Mutating a nanobody against dTDP-4-dehydrorhamnose 3,5-epimerase

The target was dTDP-4-dehydrorhamnose 3,5-epimerase from the TACK group: MIFTETPLKDVFVIEIKKLTDERGFFARSWDKKIFEQNKLNSNLVQCNISFNAKKGTIRGMHFQKAPHEESKLVRCVKGSVYEVAVDLRVDSKTYLQWFGITLSSENLKMLYVPEGFALGFQTLEDNTELFYQMSHEYVPQSSNGIRWNDPKLNICWPLTPTIISEKDKQLQFVK

The starting nanobody, numbered sequentially along its chain, was: EVQLVESGGGLVQAGGSLRLSCVASGITINDGVMAWYRQPPGNERDWVATIVLEKSNYADSVKGRFTVSRDNAKNTLYLQMNSLEPEDTATYYCWDEVDLIWGQGTLVTVSS

The two are predicted to dock like this:
């Protein structure tokens, strides 16, 4: 695994190594000891599947409030997404900055996002499926978010949005 | 070897214009995600502009004054900077999302 820090402090792109033969390939997509060695949160509590039927679908920007913050490891298992993280840590050197990256079944890249970030994505293909791991369980009362089109953030989404849930459309702007 | 090389920086008076270039070698910048960042003296690196597929967007502090573009035939990313202000003084870096690399930077100094 190769860990590359993004322009956002403590956010990493993780690239896997394929072991290839005539059948296809094998690759380790997560390893507790390797994450600990790289000082990433290795507490795996919940994993989730997100299936999205339509290209241009936006979900986010989501986070859980203290004391239920989570780190996330996100990969695309089918299709392609533009995955976006926003730094919400008020004392961070990258506070209110965002970073986006294309994750796909072809590039096999993963995005690691620590606690204190909002996370969202836009699908770049129909029938796109994400798999993501969380360091804390989902707690509905701690669920929060910021709006995908916040004018302070100016996230550059690759496509005109096609589907956004009513809940996500009504999320607050960052103050 | 994959490289990004910025150029076009220099000293300019407030209200002036500059065009920065970022030439890529060892990669093709076509449909990739490219961005400009800047580091003001004594400060952290800040996002300036991003170009993603058919879209571009800008930090509020530069919107309406700066334009990001690319010329795929020349494998080059541009930042057109107009109506420059002393607050725009920084080292400007290009960023390539695909190979996760920075350029070396080009210094822009805007005098009042």
């Amino acid at each position: 695994m190769i860990f590359t820090e993004t322009p956002l402090k403590d956010v990493f792109v993780i690239e896997i190594k394929k072991l290839t033969d005539e059948r296809g390939f094998f690759a380790r997509s997560w390893d507790k000891k390797i994450f600990e060695q790289n000082k990433l949160n290795s507490n795996l509590v919940q994993c989730n599947i997100s299936f999205n039927a339509k290209k241009g679908t936006i979900r986010g920007m989501h986070f859980q409030k203290a004391p239920h913050e989570e780190s996330k490891l996100v990969r695309c298992v089918k299709g392609s997404v533009y995955e976006v993280a926003v730094d919400l840590r008020v004392d961070s050197k990258t506070y209110l900055q965002w970073f986006g990256i294309t994750l796909s079944s072809e590039n096999l890249k993963m995005l690691y996002v620590p606690e204190g970030f909002a996370l969202g994505f836009q699908t770049l293909e129909d029938n796109t499926e994400l798999f993501y791991q969380m360091s804390h369980e989902y707690v509905p009362q701690s669920s929060n978010g910021i709006r995908w089109n916040d004018p302070k953030l100016n996230i550059c989404w690759p496509l005109t949005p096609t589907i956004i849930s009513e809940k996500d459309k009504q999320l607050q702007f960052v103050k | 070897e994959v490289q990004l090389v910025e150029s076009g920086g220099g000293l300019v008076q407030a209200g002036g214009s500059l065009r920065l270039s970022c030439v890529a070698s060892g990669i093709t910048i076509n449909d990739g995600v490219m961005a400009w960042y800047r580091q003001p003296p004594g400060n952290e690196r800040d996002w300036v502009a991003t170009i993603v597929l058919e879209k571009s967007n800008y930090a509020d502090s530069v919107k309406g004054r700066f334009t990001v573009s690319r010329d795929n035939a020349k494998n080059t990313l541009y930042l057109q900077m107009n109506s420059l202000e002393p607050e725009d003084t920084a080292t400007y870096y290009c960023w390539d999302e695909v190979d996760l690399i920075w350029g070396q930077g080009t210094l822009v100094t805007v005098s009042s």

All structures and binding effects described here were inferred by computation, not observed in experiments.

Step 1. L53K and Y58S, made together in CDR2, were predicted to be neutral, and the starting design remained the current lead. L53 had rested against target P158, whereas the lysine found no lasting partner. Position 58 hydrogen-bonded to target N154 through its backbone, which serine could supply as well as tyrosine. Binder K55 gained a hydrogen bond to the backbone of target L159, perhaps offsetting the lost packing.

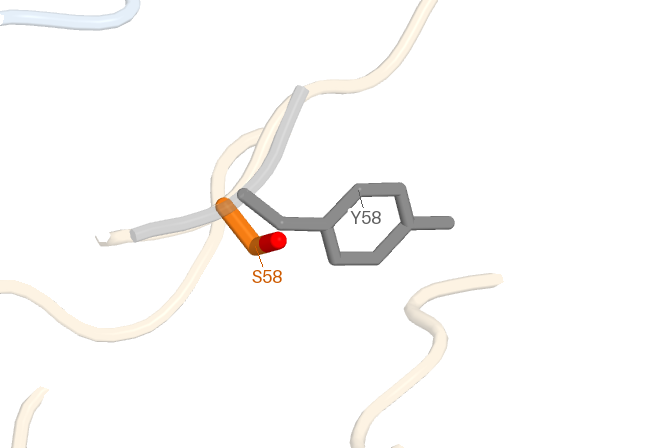
Y58S, with no target residue near enough to draw; close-ups show the old side chain in gray, the new one in orange and target residues in blue. Throughout, dashed lines are the polar contacts of just the one model drawn; only those that persist from model to model count as bonds in the text.

Step 2. With V33P in CDR1, predicted affinity rose, and this variant became the current lead. The valine had only grazed target Y82 and T102, but proline settled against Y82. Its ring often sits well on an aromatic side chain, and its restricted backbone may also have steadied the loop. In CDR2, binder E54 and K55 gained packing against target L159 and W157, respectively.

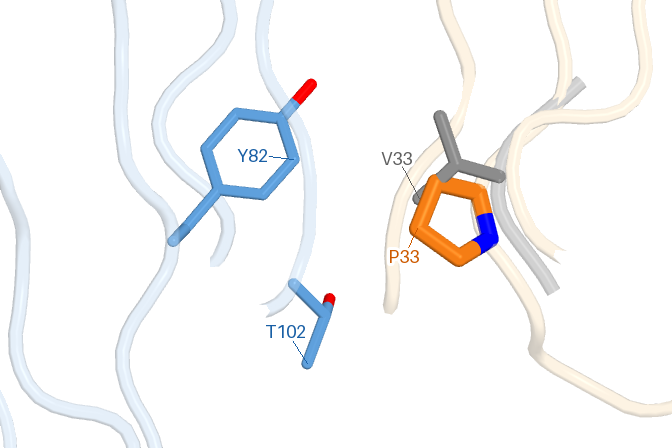
V33P with target Y82 and T102.

Step 3. L100Y in CDR3 was predicted to be strongly deleterious and was dropped. The leucine had lain against T4 and V13 on the target's strands, and with tyrosine the nanobody could no longer be placed reliably. A large, polar-tipped ring may not fit this patch, though there were no trustworthy new contacts to check that against.

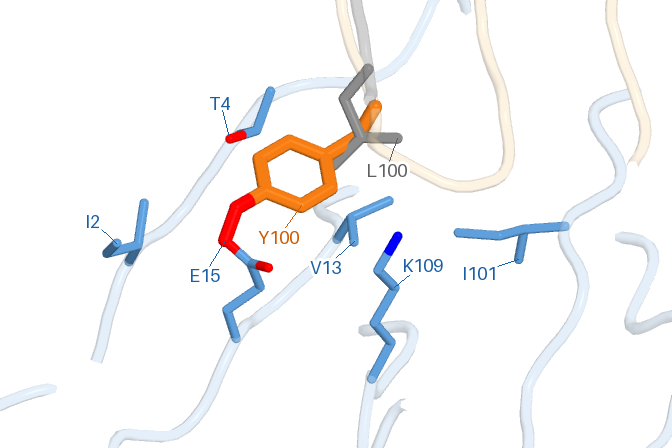
L100Y with target I2, T4, V13, E15, I101 and K109.

Step 4. The CDR3 mutation V98D was predicted to stabilize the complex and was carried forward. Valine had offered only a backbone hydrogen bond to target K109. Aspartate kept it, packed against target T102 and hydrogen-bonded to both that residue's side chain and its backbone. A short carboxylate suits such hydroxyl and amide donors, which probably outweighed the packing lost between binder V52 and target Y82 and between binder E54 and target L159.

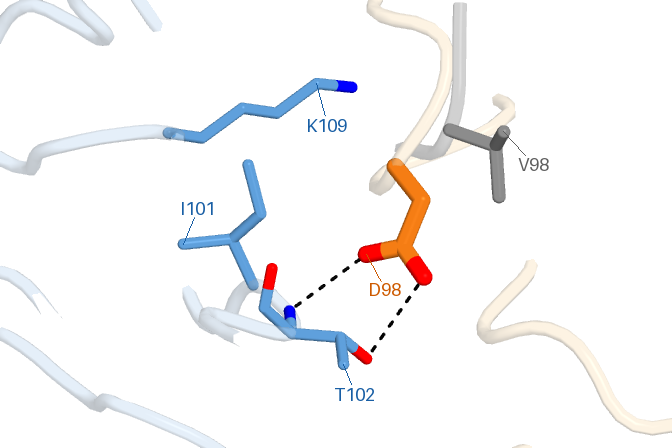
V98D with target I101, T102 and K109.

Step 5. A variant carrying L53M and E54G in CDR2 was predicted to bind more tightly and became the current lead. Methionine lay against target P158 and L159 just as leucine had, and neither glutamate nor glycine at 54 held a persistent contact. The contacts therefore did not explain the gain. Glycine may have eased the turn, or methionine may have fitted more closely, but neither was tested alone.

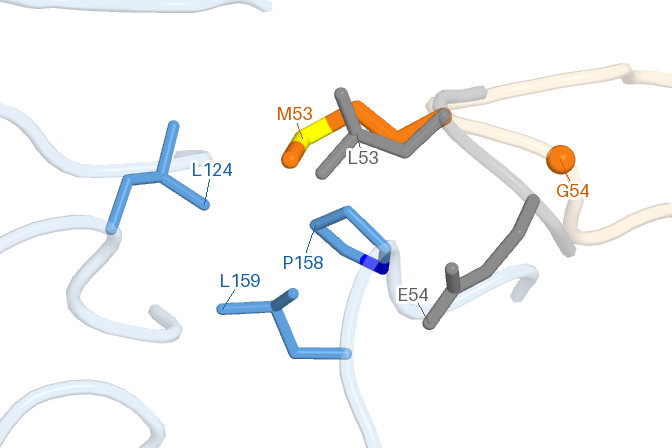
L53M and E54G with target L124, P158 and L159.

Step 6. M53L and D98V restored two starting residues, and predicted affinity fell sharply, so both were rejected. M53 had covered target P158 and L159, and D98 had engaged target T102 and K109; the double mutant had no dependable binding arrangement. Losing the aspartate's hydrogen bonds would fit step 4, although the cost could not be divided between the mutations.

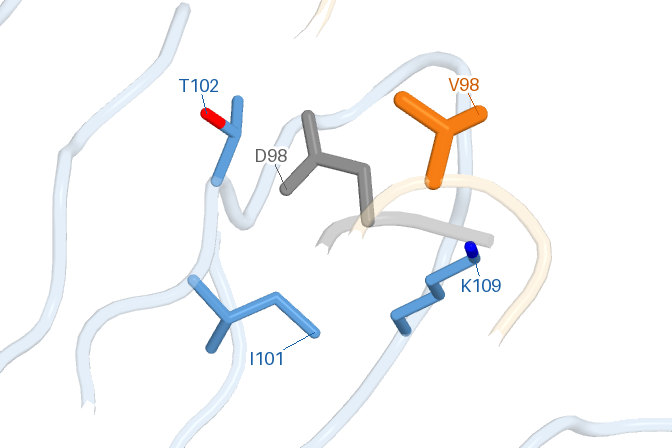
D98V with target I101, T102 and K109.

Step 7. Reverting CDR1 with P33V was expected to hurt badly, and proline stayed. With the proline ring removed from target Y82, the model of the whole complex became uncertain. This agreed with step 2 and suggested that proline's packing, its rigidity or both still mattered after the changes in CDR2 and CDR3.

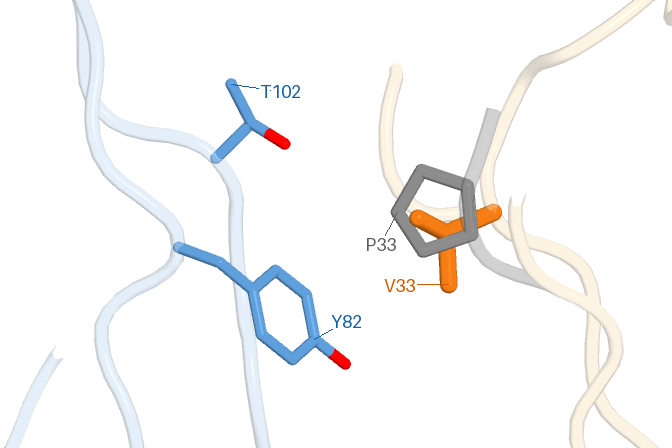
P33V with target Y82 and T102.

Step 8. E97S in CDR3 was predicted to be beneficial and joined the current lead. Glutamate had hydrogen-bonded to target Y82 and leaned on F99. Serine kept the F99 contact and bonded to the backbone of target G100 instead. A small hydroxyl may suit this strand better than a long carboxylate, which is costly to strip of water. The gain came even though binder D98 lost its packing against target T102 and its bond to that residue's backbone.

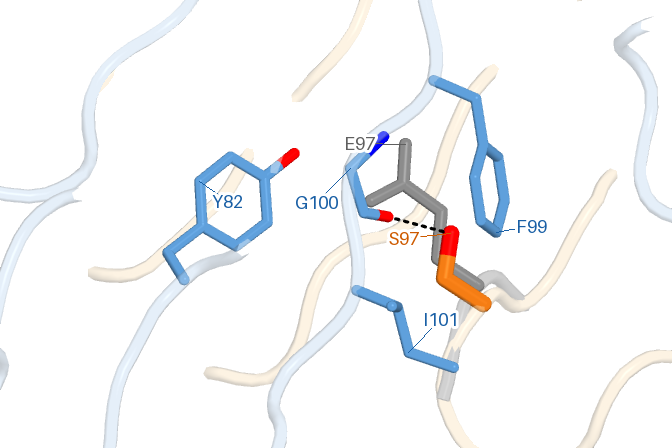
E97S with target Y82, F99, G100 and I101.

Step 9. K55R in CDR2 left predicted affinity about the same and was not kept. Lysine had run alongside target W157 and P158 and hydrogen-bonded to T160. Arginine instead lay against target P158 and L159 and bonded to the L159 backbone, while binder L100 picked up a contact with target E15. The two long, basic side chains apparently held this loop about equally well.

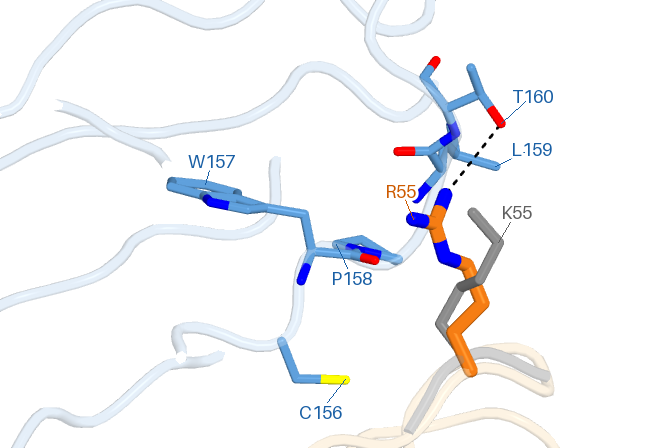
K55R with the target loop from C156 to T160.

Step 10. N57V in CDR2 was predicted to destabilize the complex, so the current lead stood. Valine preserved the packing against target N154 and C156 but could not reproduce asparagine's hydrogen bonds to the backbone of N154 and I155. In the binder framework, D46 and W47 lost their hydrogen bonds to target Q97, and W47 came away from target W98. Either the missing polar group or an awkward fit of the branched side chain could have been responsible.

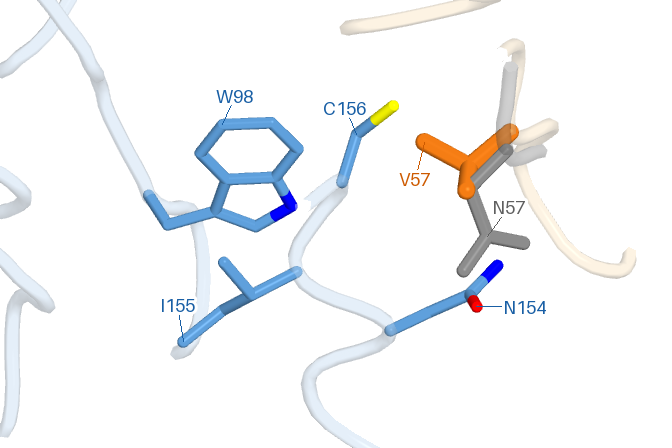
N57V with target W98, N154, I155 and C156.

Step 11. At the same position, N57S was predicted to be neutral and was not adopted. Serine retained the hydrogen bond to the target N154 backbone and the contact with C156, giving up the I155 bond and the packing against N154. Binder K55 also lost its bond to target T160. Asparagine's full set of contacts thus seemed dispensable when the replacement was small.

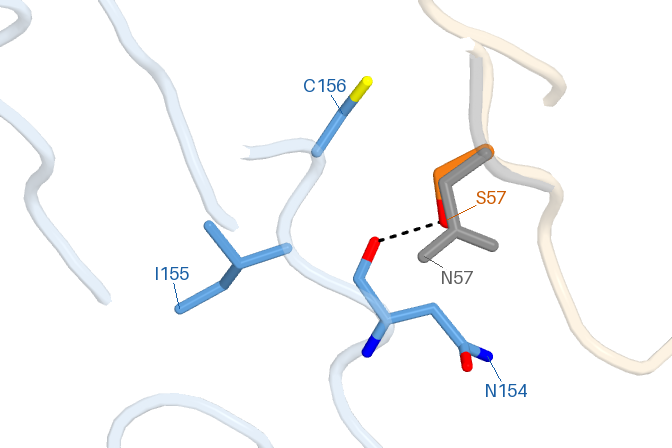
N57S with target N154, I155 and C156.

Step 12. With T50G in CDR2 and D98Q in CDR3, the nanobody was predicted to bind far more weakly, and the pair was discarded. T50 had sat against target W98 and C156, contacts that glycine could not maintain. Glutamine kept the backbone bond to target K109, packed against I101 and T102 and hydrogen-bonded to T102. Nearby, binder D99 gained a salt bridge to target K109, and binder L100 reached target F99. In the framework, however, E44 left target K93, and D46 and W47 lost their bonds to target Q97. The richer CDR3 contacts apparently could not make up for these losses, though neither mutation was isolated.

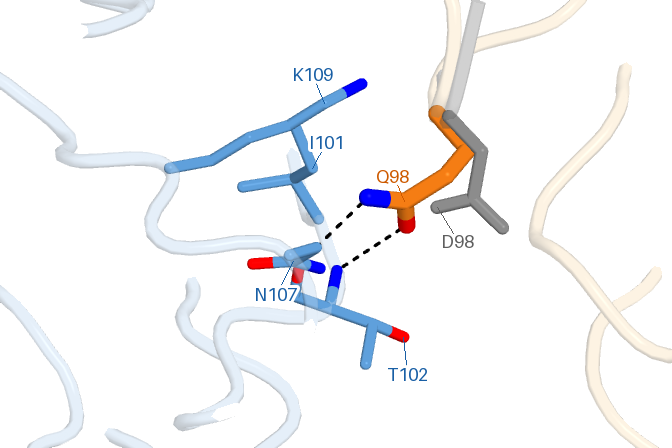
D98Q with target I101, T102, N107 and K109.

Step 13. N57G was expected neither to help nor to hurt, and asparagine was retained. Glycine only brushed target C156 and made none of the bonds to the N154 and I155 backbone. Binder V52 also lost target C156, while binder L100 gained target E15. Since removing the side chain was tolerated, valine's penalty in step 10 more likely came from its shape than from missing hydrogen bonds.

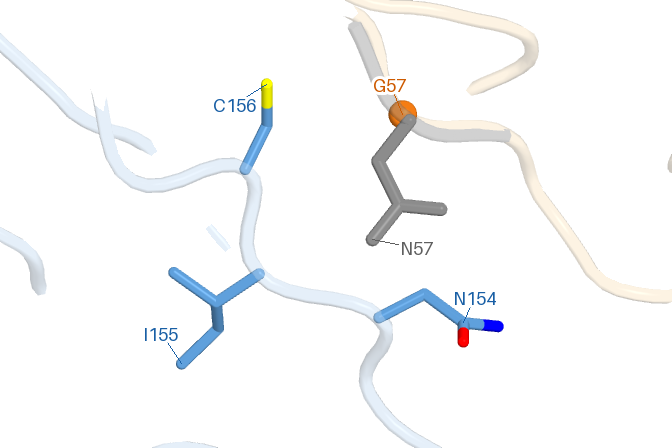
N57G with target N154, I155 and C156.

Step 14. Combining V52G and N57T in CDR2 was predicted to be severely deleterious, and neither was kept. V52 had touched target Y82, C156 and P158, and N57 had held the target loop from N154 to C156; the variant gave no credible model of the complex. Glycine may have left a hydrophobic gap, and threonine branches at the beta carbon as valine does, so either could have contributed.

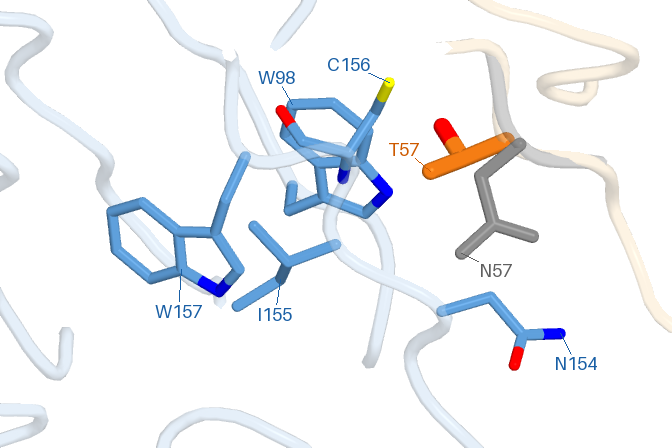
N57T, overlaid on the earlier design's pose, with target W98 and N154 to W157.

Step 15. Predicted affinity fell steeply with D98Y and L100I in CDR3, leaving the current lead unchanged. D98 had made a backbone hydrogen bond to target K109, and L100 had fitted against target T4 and V13. The variant's placement was too uncertain to show what replaced these contacts. Tyrosine's bulk and isoleucine's different branching were both plausible causes.

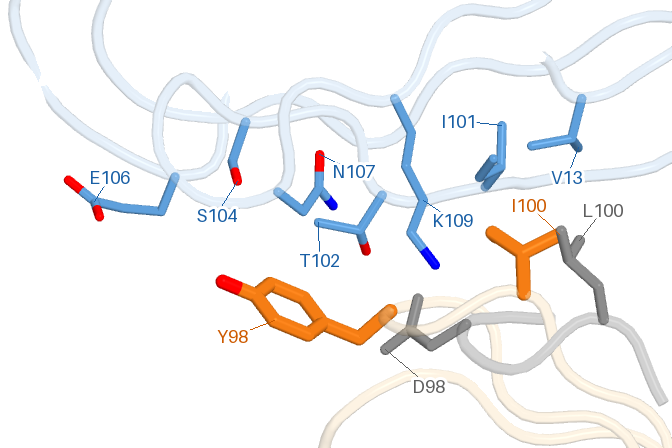
D98Y and L100I with target residues including V13, I101, T102 and K109.

Step 16. S56R in CDR2 was predicted to be neutral and was set aside. Serine and arginine alike merely skimmed target C156, and binder V52 lost its contact with target Y82. The extra length and charge found no partner, probably because this side chain faced mostly into solvent.

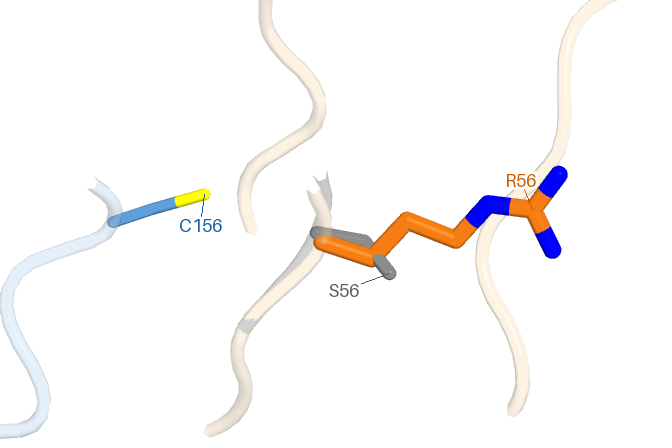
S56R with target C156.

Step 17. The K55N variant was predicted to bind about as tightly as the current lead and did not replace it. Lysine's packing against target W157 and P158 and its bond to T160 gave way to hydrogen bonds with the backbone of W157 and P158. Binder D98 regained its bond to the target T102 backbone, while binder V52 lost target Y82. As with arginine, one way of holding this loop seemed to substitute for another.

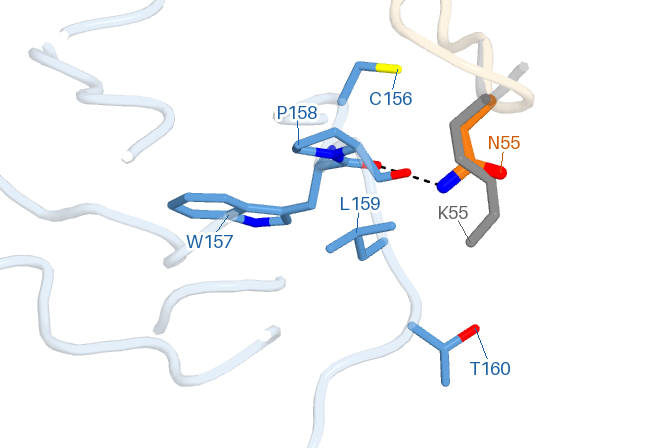
K55N with the target loop from C156 to T160.

The best design was the one reached in step 8, carrying V33P, L53M, E54G, E97S and V98D. It was predicted to bind far more tightly than the starting nanobody, with a confidently modelled interface. Its sequence was: EVQLVESGGGLVQAGGSLRLSCVASGITINDGPMAWYRQPPGNERDWVATIVMGKSNYADSVKGRFTVSRDNAKNTLYLQMNSLEPEDTATYYCWDSDDLIWGQGTLVTVSS

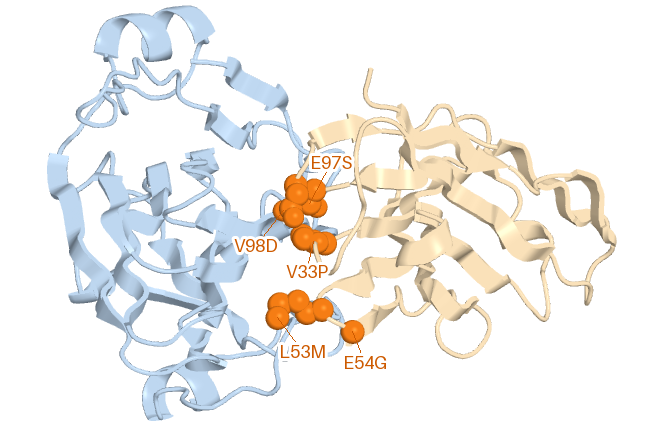
The final complex, with the target in pale blue, the binder in pale orange and the side chains that differ from the start as orange spheres.

Against this target, the predictions favored closely fitted packing and short polar side chains beside the strands. On the binder, that meant proline at 33 against target Y82, serine at 97 by the target G100 backbone and leucine at 100 on target T4 and V13. Aspartate was preferred to valine at 98, although only its backbone bond to target K109 persisted in the final model. In CDR2, the favored design kept T50 and V52 against the surface around target C156, and paired M53, on target P158 and L159, with G54.

The binder's unmutated positions also carried much of the modelled interface. Y37, W95 and W102 gathered around target P7, while E44 to W47 met target K93, Q97 and W98, and D60 and K63 bonded to target N154. Loss of the Q97 bonds accompanied weaker predicted binding whenever it appeared.

The predictions left room for arginine or asparagine at binder position 55, arginine at 56, and serine or glycine at 57. They argued against valine at 33 or 57 and tyrosine at 100. Glycine at 50 or 52, threonine at 57, glutamine or tyrosine at 98 and isoleucine at 100 were also disfavored, but with less certainty, because each was seen only alongside another mutation.